The target was 50S ribosomal protein L18a from Candidatus Lokiarchaeota archaeon.

Target sequence: MPKSEVKVFRVSGEYMKNFQKHVFSKEKRALKEEDAVEDVISEITSIGLLRRKVKITEVKELSKKEITDLFIMQLIEDQ

Starting nanobody, numbered sequentially like the target: QVQLQESGGGLVQAGGSLRLSCAASERLSSIGLMGWFRQGPGKEREFAAAIIIKAGATYYADSVKGRFTISRDNDKNTVYLQMNSLKPDDTAVYYCAADKRNDGIYTLDPNAFDYWGQGTQVTVSS

Backbone model:
Amino acid sequence: MPKSEVKVFRVSGEYMKNFQKHVFSKEKRALKEEDAVEDVISEITSIGLLRRKVKITEVKELSKKEITDLFIMQLIEDQ
Amino acid sequence: QVQLQESGGGLVQAGGSLRLSCAASERLSSIGLMGWFRQGPGKEREFAAAIIIKAGATYYADSVKGRFTISRDNDKNTVYLQMNSLKPDDTAVYYCAADKRNDGIYTLDPNAFDYWGQGTQVTVSS
């Protein structure tokens, strides 16, 4: 069986909190795009925001050169 | 500390176009989000447009959507605001602003930005 490879996704979006618009872009390691999106939504909503209030505007699979998150770069280096 | 320098403001007739530039004193890759705010006569400073530098994601105030386009040129350490179909209500001092925070979440409120340019006047005549 082919091995599944962990990928890196950039998930970007927006939400309203306390009458202020917040915008975000987060990088997540995941096997599939939907897992990365769920991870980001769970992180954003852990601060008390309803899940339906989070709007995802873009999801992109990143090459190694495109990765900017230092924690992810460290995990890749440790492999 | 980031220094920001705006240029490109001026007087233009309604329906016209202008392009604002904001040059940063360091590489854009060290900046999380850059944006444009504007302050019209007798009004508070309000959000116009922003770009998350590393992601390229763009955001606009409803009042400028479809007419304004924010973009970046990493080689020139410069962010642009292309303003088309200008209206007298667009008359304002336009400020470039930067947020260097690296956590990937940004608030589109003036108080969230630590670095500001001097502002450039845009005047739209009827």
């Amino acid at each position: 069986m082919p091995k599944s490879e962990v990928k890196v996704f950039r998930v970007s979006g927006e939400y309203m909190k306390n009458f202020q618009k917040h915008v975000f872009s987060k990088e997540k390691r995941a096997l599939k795009e939907e897992d990365a999106v769920e991870d980001v939504i769970s992180e954003i909503t852990s601060i008390g925001l309803l899940r339906r209030k989070v709007k995802i505007t873009e999801v992109k699979e990143l090459s190694k050169k495109e990765i900017t998150d230092l924690f992810i770069m460290q995990l890749i280096e440790d492999q | 500390q980031v220094q920001l320098q705006e240029s490109g403001g001026g007087l233009v007739q309604a329906g016209g176009s202008l392009r604002l530039s904001c040059a940063a004193s360091e590489r854009l890759s060290s900046i999380g989000l850059m944006g444009w705010f504007r302050q019209g006569p007798g009004k508070e400073r309000e959000f116009a447009a922003a770009i998350i530098i590393k992601a390229g994601a763009t955001y606009y105030a409803d009042s400028v959507k479809g007419r304004f386009t924010i973009s970046r040129d990493n080689d020139k350490n410069t962010v642009y605001l292309q303003m088309n179909s200008l209206k007298p209500d667009d008359t304002a001092v336009y400020y470039c602003a930067a947020d260097k925070r690296n956590d990937g979440i940004y608030t589109l409120d003036p108080n969230a930005f630590d670095y500001w340019g001097q502002g450039t006047q845009v005047t739209v005549s009827s």

All structures and effects on binding described here came from computational prediction rather than laboratory measurement.

Applied to the starting binder, I105->L was predicted to be neutral for binding. In CDR3, the isoleucine had packed against target Y15, F24, K26 and I44, whereas leucine kept only Y15. A similarly sized aliphatic residue apparently sufficed despite its different branching. The starting design remained the parent sequence.

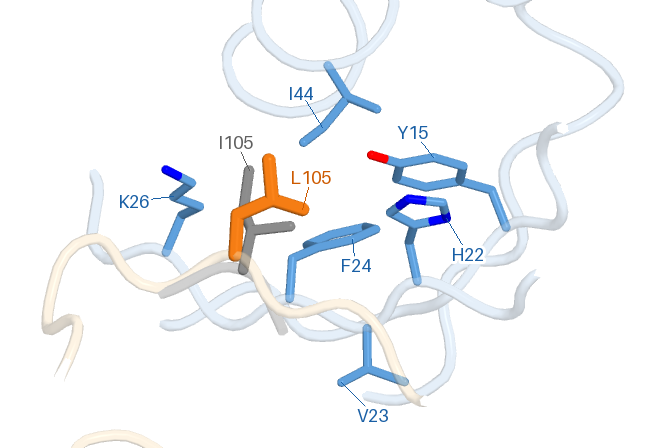
I105->L near target Y15, F24, K26 and I44, with the old side chain in gray, the new one in orange and target residues in blue. Throughout, dashed lines are the polar contacts of just the one model drawn; the text follows the consensus of the predictions, so the two can differ.

A55->Y/Y59->V greatly weakened predicted binding and was discarded. In CDR2, A55 had only grazed target R10, S12 and S25, while Y59 had hydrogen-bonded to the backbone of target G13 and packed against E14 and V23. The mutant could not be placed reliably. Crowding at 55 or the loss of aromatic reach at 59 could have been responsible.

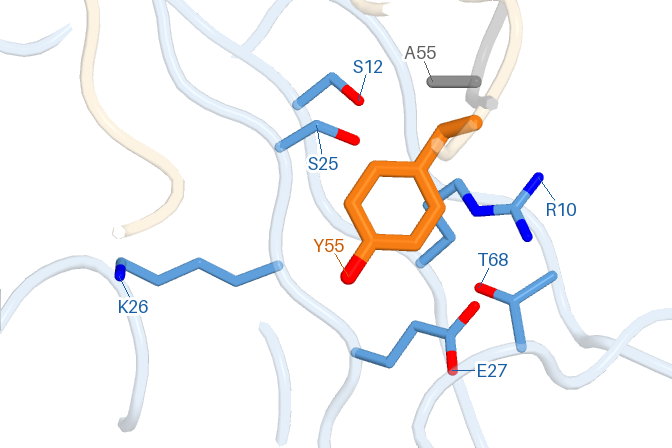
A55->Y near target R10, S12 and S25.

With T107->Y, modelled binding fell sharply. This CDR3 threonine had rested against target Q20 and H22 and formed a hydrogen bond with H22. No dependable complex emerged with tyrosine, whose large ring may not have fitted a site occupied by a compact polar group. The parent sequence was retained.

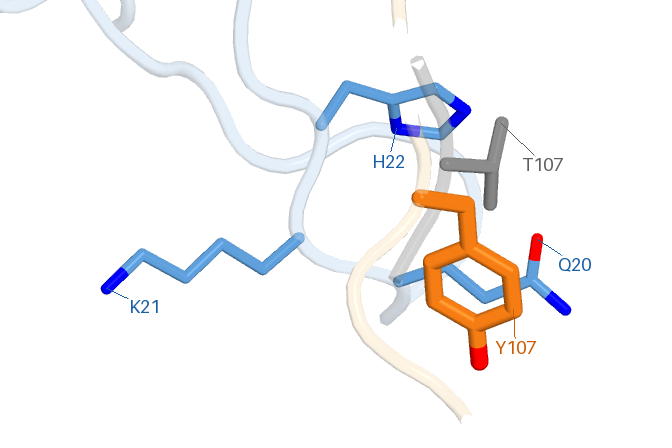
T107->Y beside target Q20, K21 and H22.

Under the Y106->E mutation, interaction with the target was predicted to be strongly disfavoured. Binder Y106 had both packed against target V23 and shared a backbone hydrogen bond with it. Glutamate could in principle have kept that bond, so the lack of a credible pose suggested that a charge was a poor substitute for a ring beside the valine. The mutant was dropped.

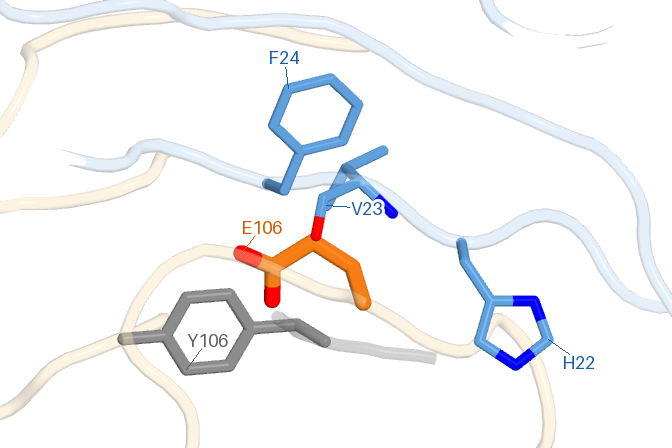
Y106->E laid onto the parent pose, near target H22, V23 and F24.

The next mutation modelled was L108->D, and it appeared to impair binding severely. Binder L108 had paired its backbone with target K21 and packed against K21 and V23. Although aspartate might seem a natural partner for lysine, the mutant's position on the target was unresolved, suggesting that this site called for nonpolar contact. It was not carried forward.

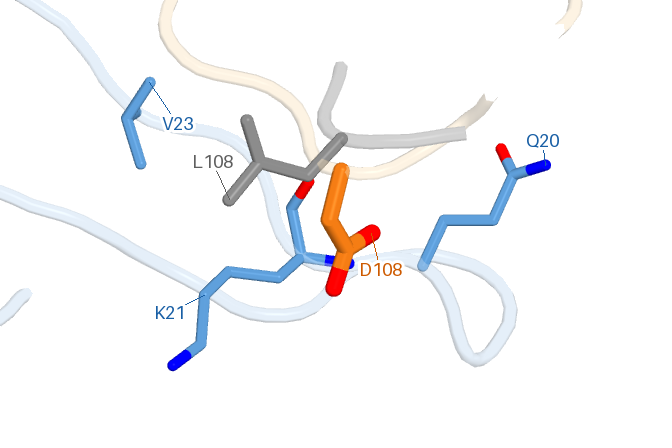
L108->D laid onto the parent pose, near target Q20, K21 and V23.

L108->V/D109->L rendered the binder less potent in the prediction. Valine preserved the backbone bond to target K21 and the packing against K21 and V23, and leucine lay against target Q20 as aspartate had. Binder Y59 and Y60 even gained interactions. The contacts therefore did not explain the decline, nor could it be assigned to one mutation, and the parent sequence stood.

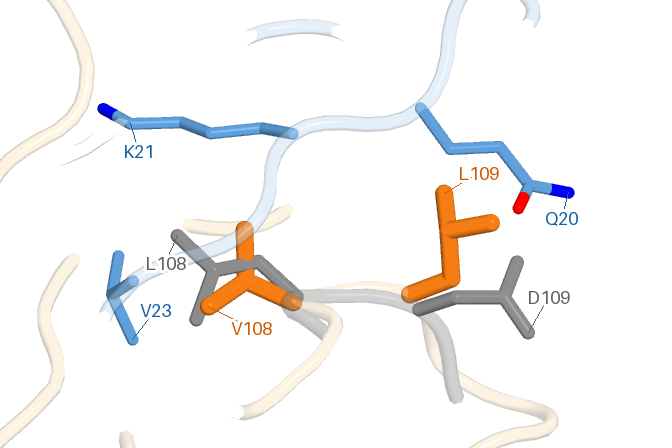
L108->V/D109->L beside target Q20, K21 and V23.

Applied to the same parent sequence, I105->H was predicted to be highly detrimental and was rejected. The isoleucine's contacts with target Y15, F24, K26 and I44 gave way to an uncertain binding mode. Since leucine had been tolerated, this largely hydrophobic patch probably preferred an aliphatic side chain to a flat, polar imidazole.

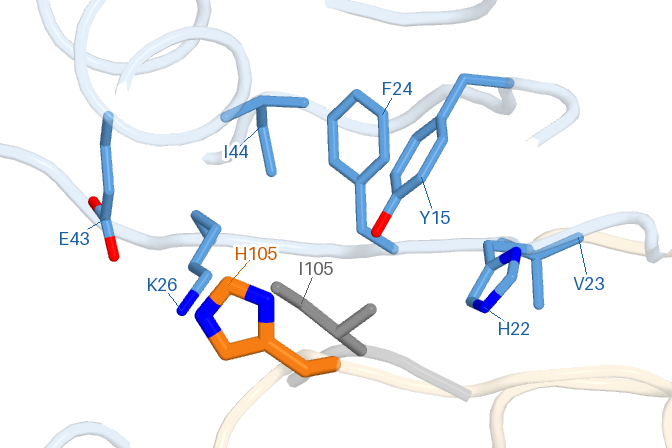
I105->H laid onto the parent pose, near target Y15, F24, K26 and I44.

L33->H weakened computed binding and was set aside. The CDR1 leucine had made only marginal contact with target V23, and histidine made no consistent contact at all. Binder I52 also lost its packing against target V23, F24 and S25. The effect may have been indirect, with the leucine helping to support the neighbouring binding loops.

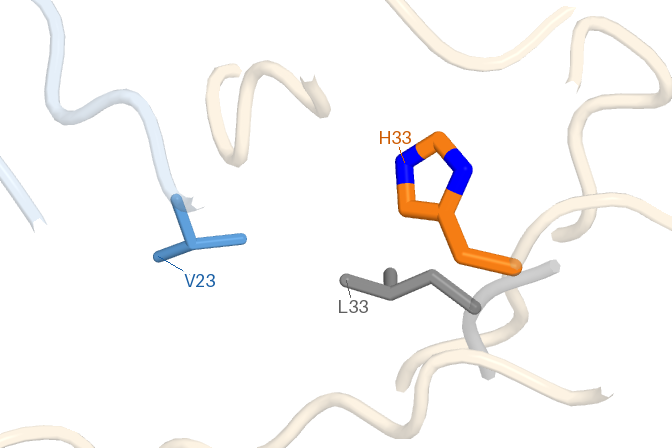
L33->H near target V23.

With A57->E, predicted binding improved, and the mutant became the parent sequence. The CDR2 alanine had scarcely reached target S12, whereas glutamate formed hydrogen bonds with both S12 and S25. These bonds to the serines plausibly outweighed the like charge of target E58 nearby. Binder I52 lost the same packing as in the L33->H mutant, so those contacts were apparently dispensable.

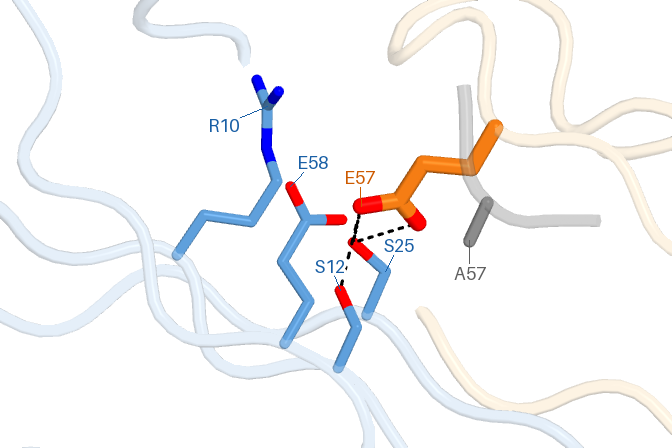
A57->E among target R10, S12, S25 and E58.

Under D109->R, the modelled interaction was heavily disfavoured. In the new parent sequence, D109 had hydrogen-bonded to target Q20 as well as packing against it, and arginine kept only the packing. That loss seemed small for so large an effect, and a long, positive side chain may also have been unsuitable near target K21. Aspartate was kept.

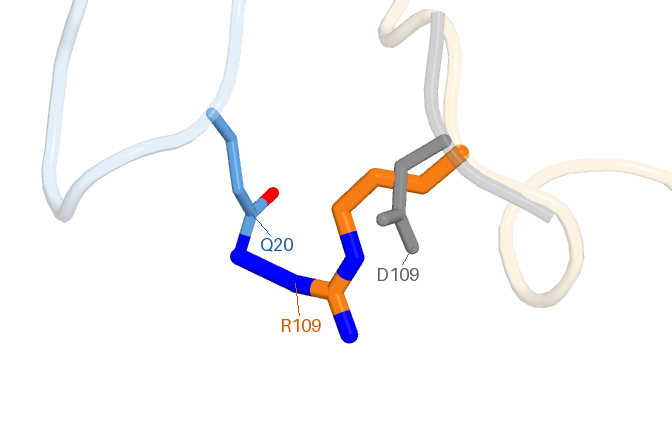
D109->R beside target Q20.

When K54->R/T107->N was modelled, it appeared to enhance binding, and both mutations were adopted. In CDR2, arginine extended the lysine's packing against target T68 to include L70. In CDR3, asparagine still lay against target Q20 and H22, but hydrogen-bonded to Q20 instead of H22, while binder D109 lost its own bond to Q20. A small amide probably suited this polar site better than tyrosine had, although the gain could not be credited to either mutation alone.

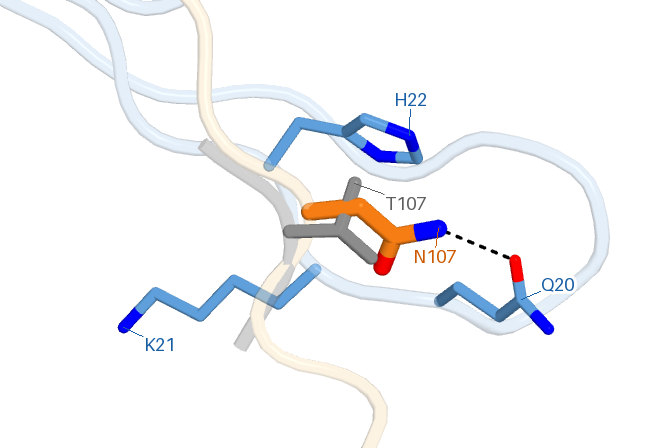
T107->N beside target Q20, K21 and H22.

A55->T rendered the binder more potent in the model and entered the parent sequence. Alanine had by then come to pack against target R10, and threonine did likewise. Elsewhere, binder Y106 regained packing against target V23 and N107 added a hydrogen bond to target H22, while R54 lost contact with target L70 and N107 its packing against target Q20. The slightly larger, branched residue may have helped seat the binder as a whole.

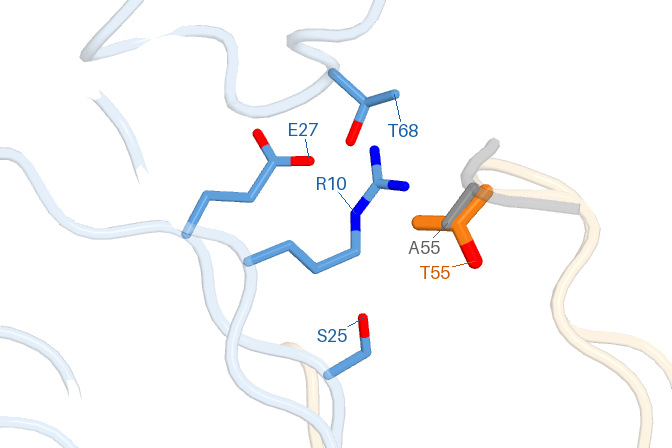
A55->T near target R10, S25, E27 and T68.

Applied to this parent sequence, T55->S/E57->S was predicted to be markedly detrimental and was not retained. Binder S55 still packed against target R10 and added hydrogen bonds to R10 and S25, while S57 kept the bonds to target S12 and S25 without the like charge near E58. Binder I52, Y59 and I105 gained contacts with target F24, but Y106 lost its packing against target V23 and N107 its bond to target H22. These shifts did not readily explain so large a decline, and showed that additional hydrogen bonds were no guarantee of a better prediction.

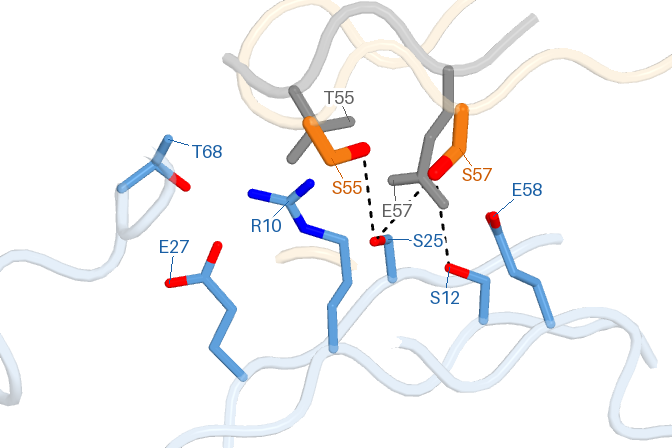
T55->S/E57->S near target R10, S12, S25 and E58.

G104->R weakened predicted binding substantially, leaving the parent sequence in place. This CDR3 glycine had formed a backbone hydrogen bond with the backbone of target S25, and its replacement yielded no trustworthy complex. The close approach of the two chains may have left no room for a side chain, or required a conformation accessible mainly to glycine.

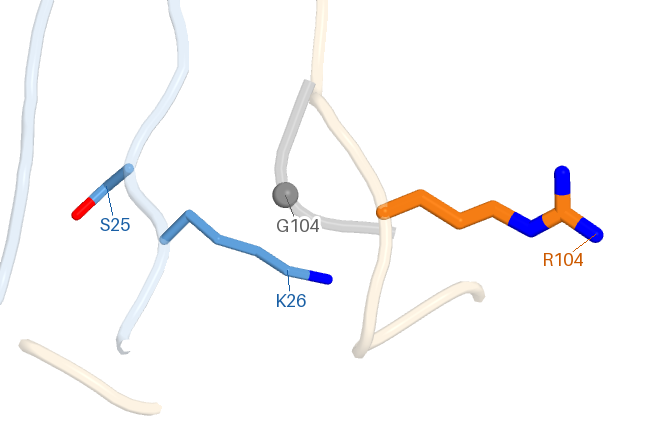
G104->R beside target S25 and K26.

With R54->I, computed binding held steady. The arginine had packed against target T68 and, in this parent sequence, also hydrogen-bonded to it, whereas isoleucine kept only the packing. Neither the bond nor the positive charge therefore seemed essential beside this target loop. With no clear gain, arginine was retained.

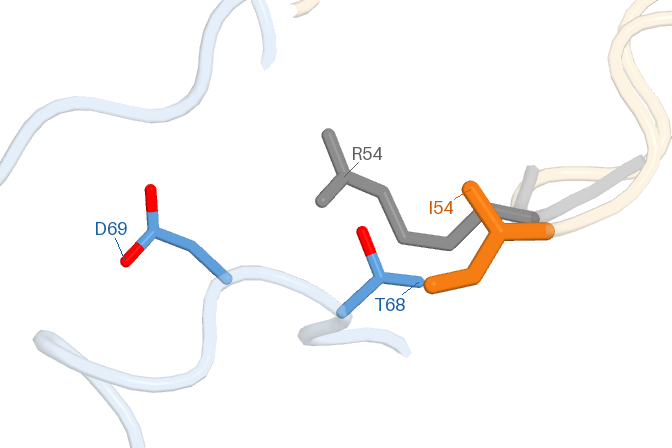
R54->I near target T68 and D69.

Under D103->E/Y106->E, association with the target was predicted to be strongly disfavoured, and the mutant was discarded. Binder D103 had hydrogen-bonded through its backbone to target K26, and Y106 had paired with and packed against target V23, but the mutant had no well-defined pose. Because Y106->E had been similarly damaging alone in an earlier parent sequence, it probably sufficed to explain the result, leaving the effect of D103->E unknown.

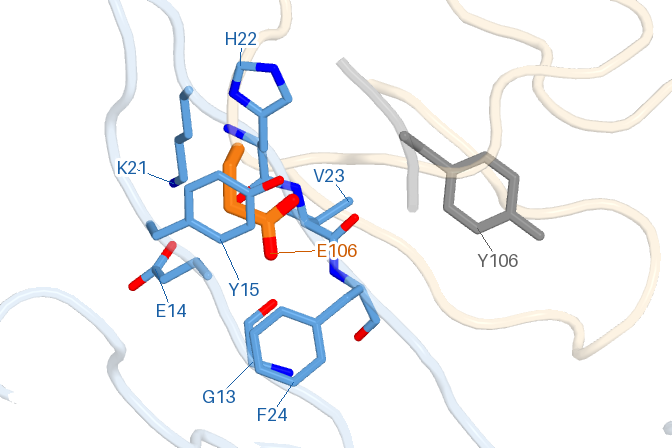
Y106->E laid onto the parent pose, near target H22, V23 and F24.

The best design overall was thus K54->R/A55->T/A57->E/T107->N. Its interface was modelled with confidence, and it was predicted to bind far better than the starting nanobody.

Final sequence: QVQLQESGGGLVQAGGSLRLSCAASERLSSIGLMGWFRQGPGKEREFAAAIIIRTGETYYADSVKGRFTISRDNDKNTVYLQMNSLKPDDTAVYYCAADKRNDGIYNLDPNAFDYWGQGTQVTVSS

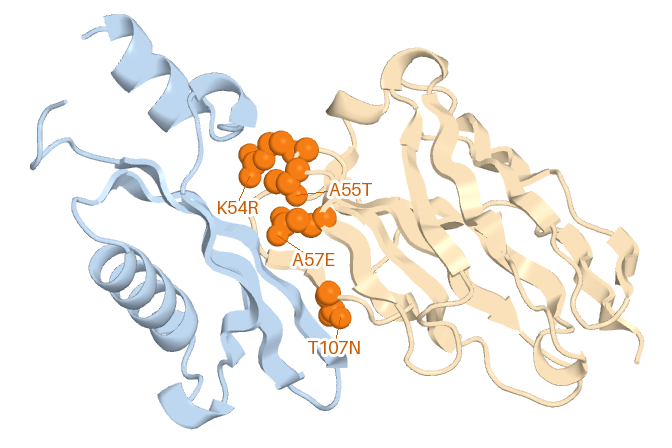
The whole final complex, with the target in pale blue, the binder in pale orange and side chains differing from the start as orange spheres.

Taken together, the predictions favoured a CDR3 running along the target strand from K21 to K26, held by backbone hydrogen bonds from binder positions 103, 104, 106 and 108. Within that loop they favoured glycine at 104, isoleucine or leucine at 105 against target Y15, and tyrosine at 106 and leucine at 108 against target V23. A compact polar residue suited 107, beside target Q20 and H22, and aspartate remained the choice at 109. In CDR2, they favoured threonine at 55 against target R10 and glutamate at 57 bridging target S12 and S25, with Y59 retained against target V23. Position 54 accepted either arginine or isoleucine against target T68.

The predictions argued against acidic residues at binder positions 106 and 108, arginine at 104 or 109, tyrosine at 107, and histidine at 33 or 105. The combinations A55->Y/Y59->V, L108->V/D109->L and T55->S/E57->S were also disfavoured, although the individual contributions within each pair remained unresolved.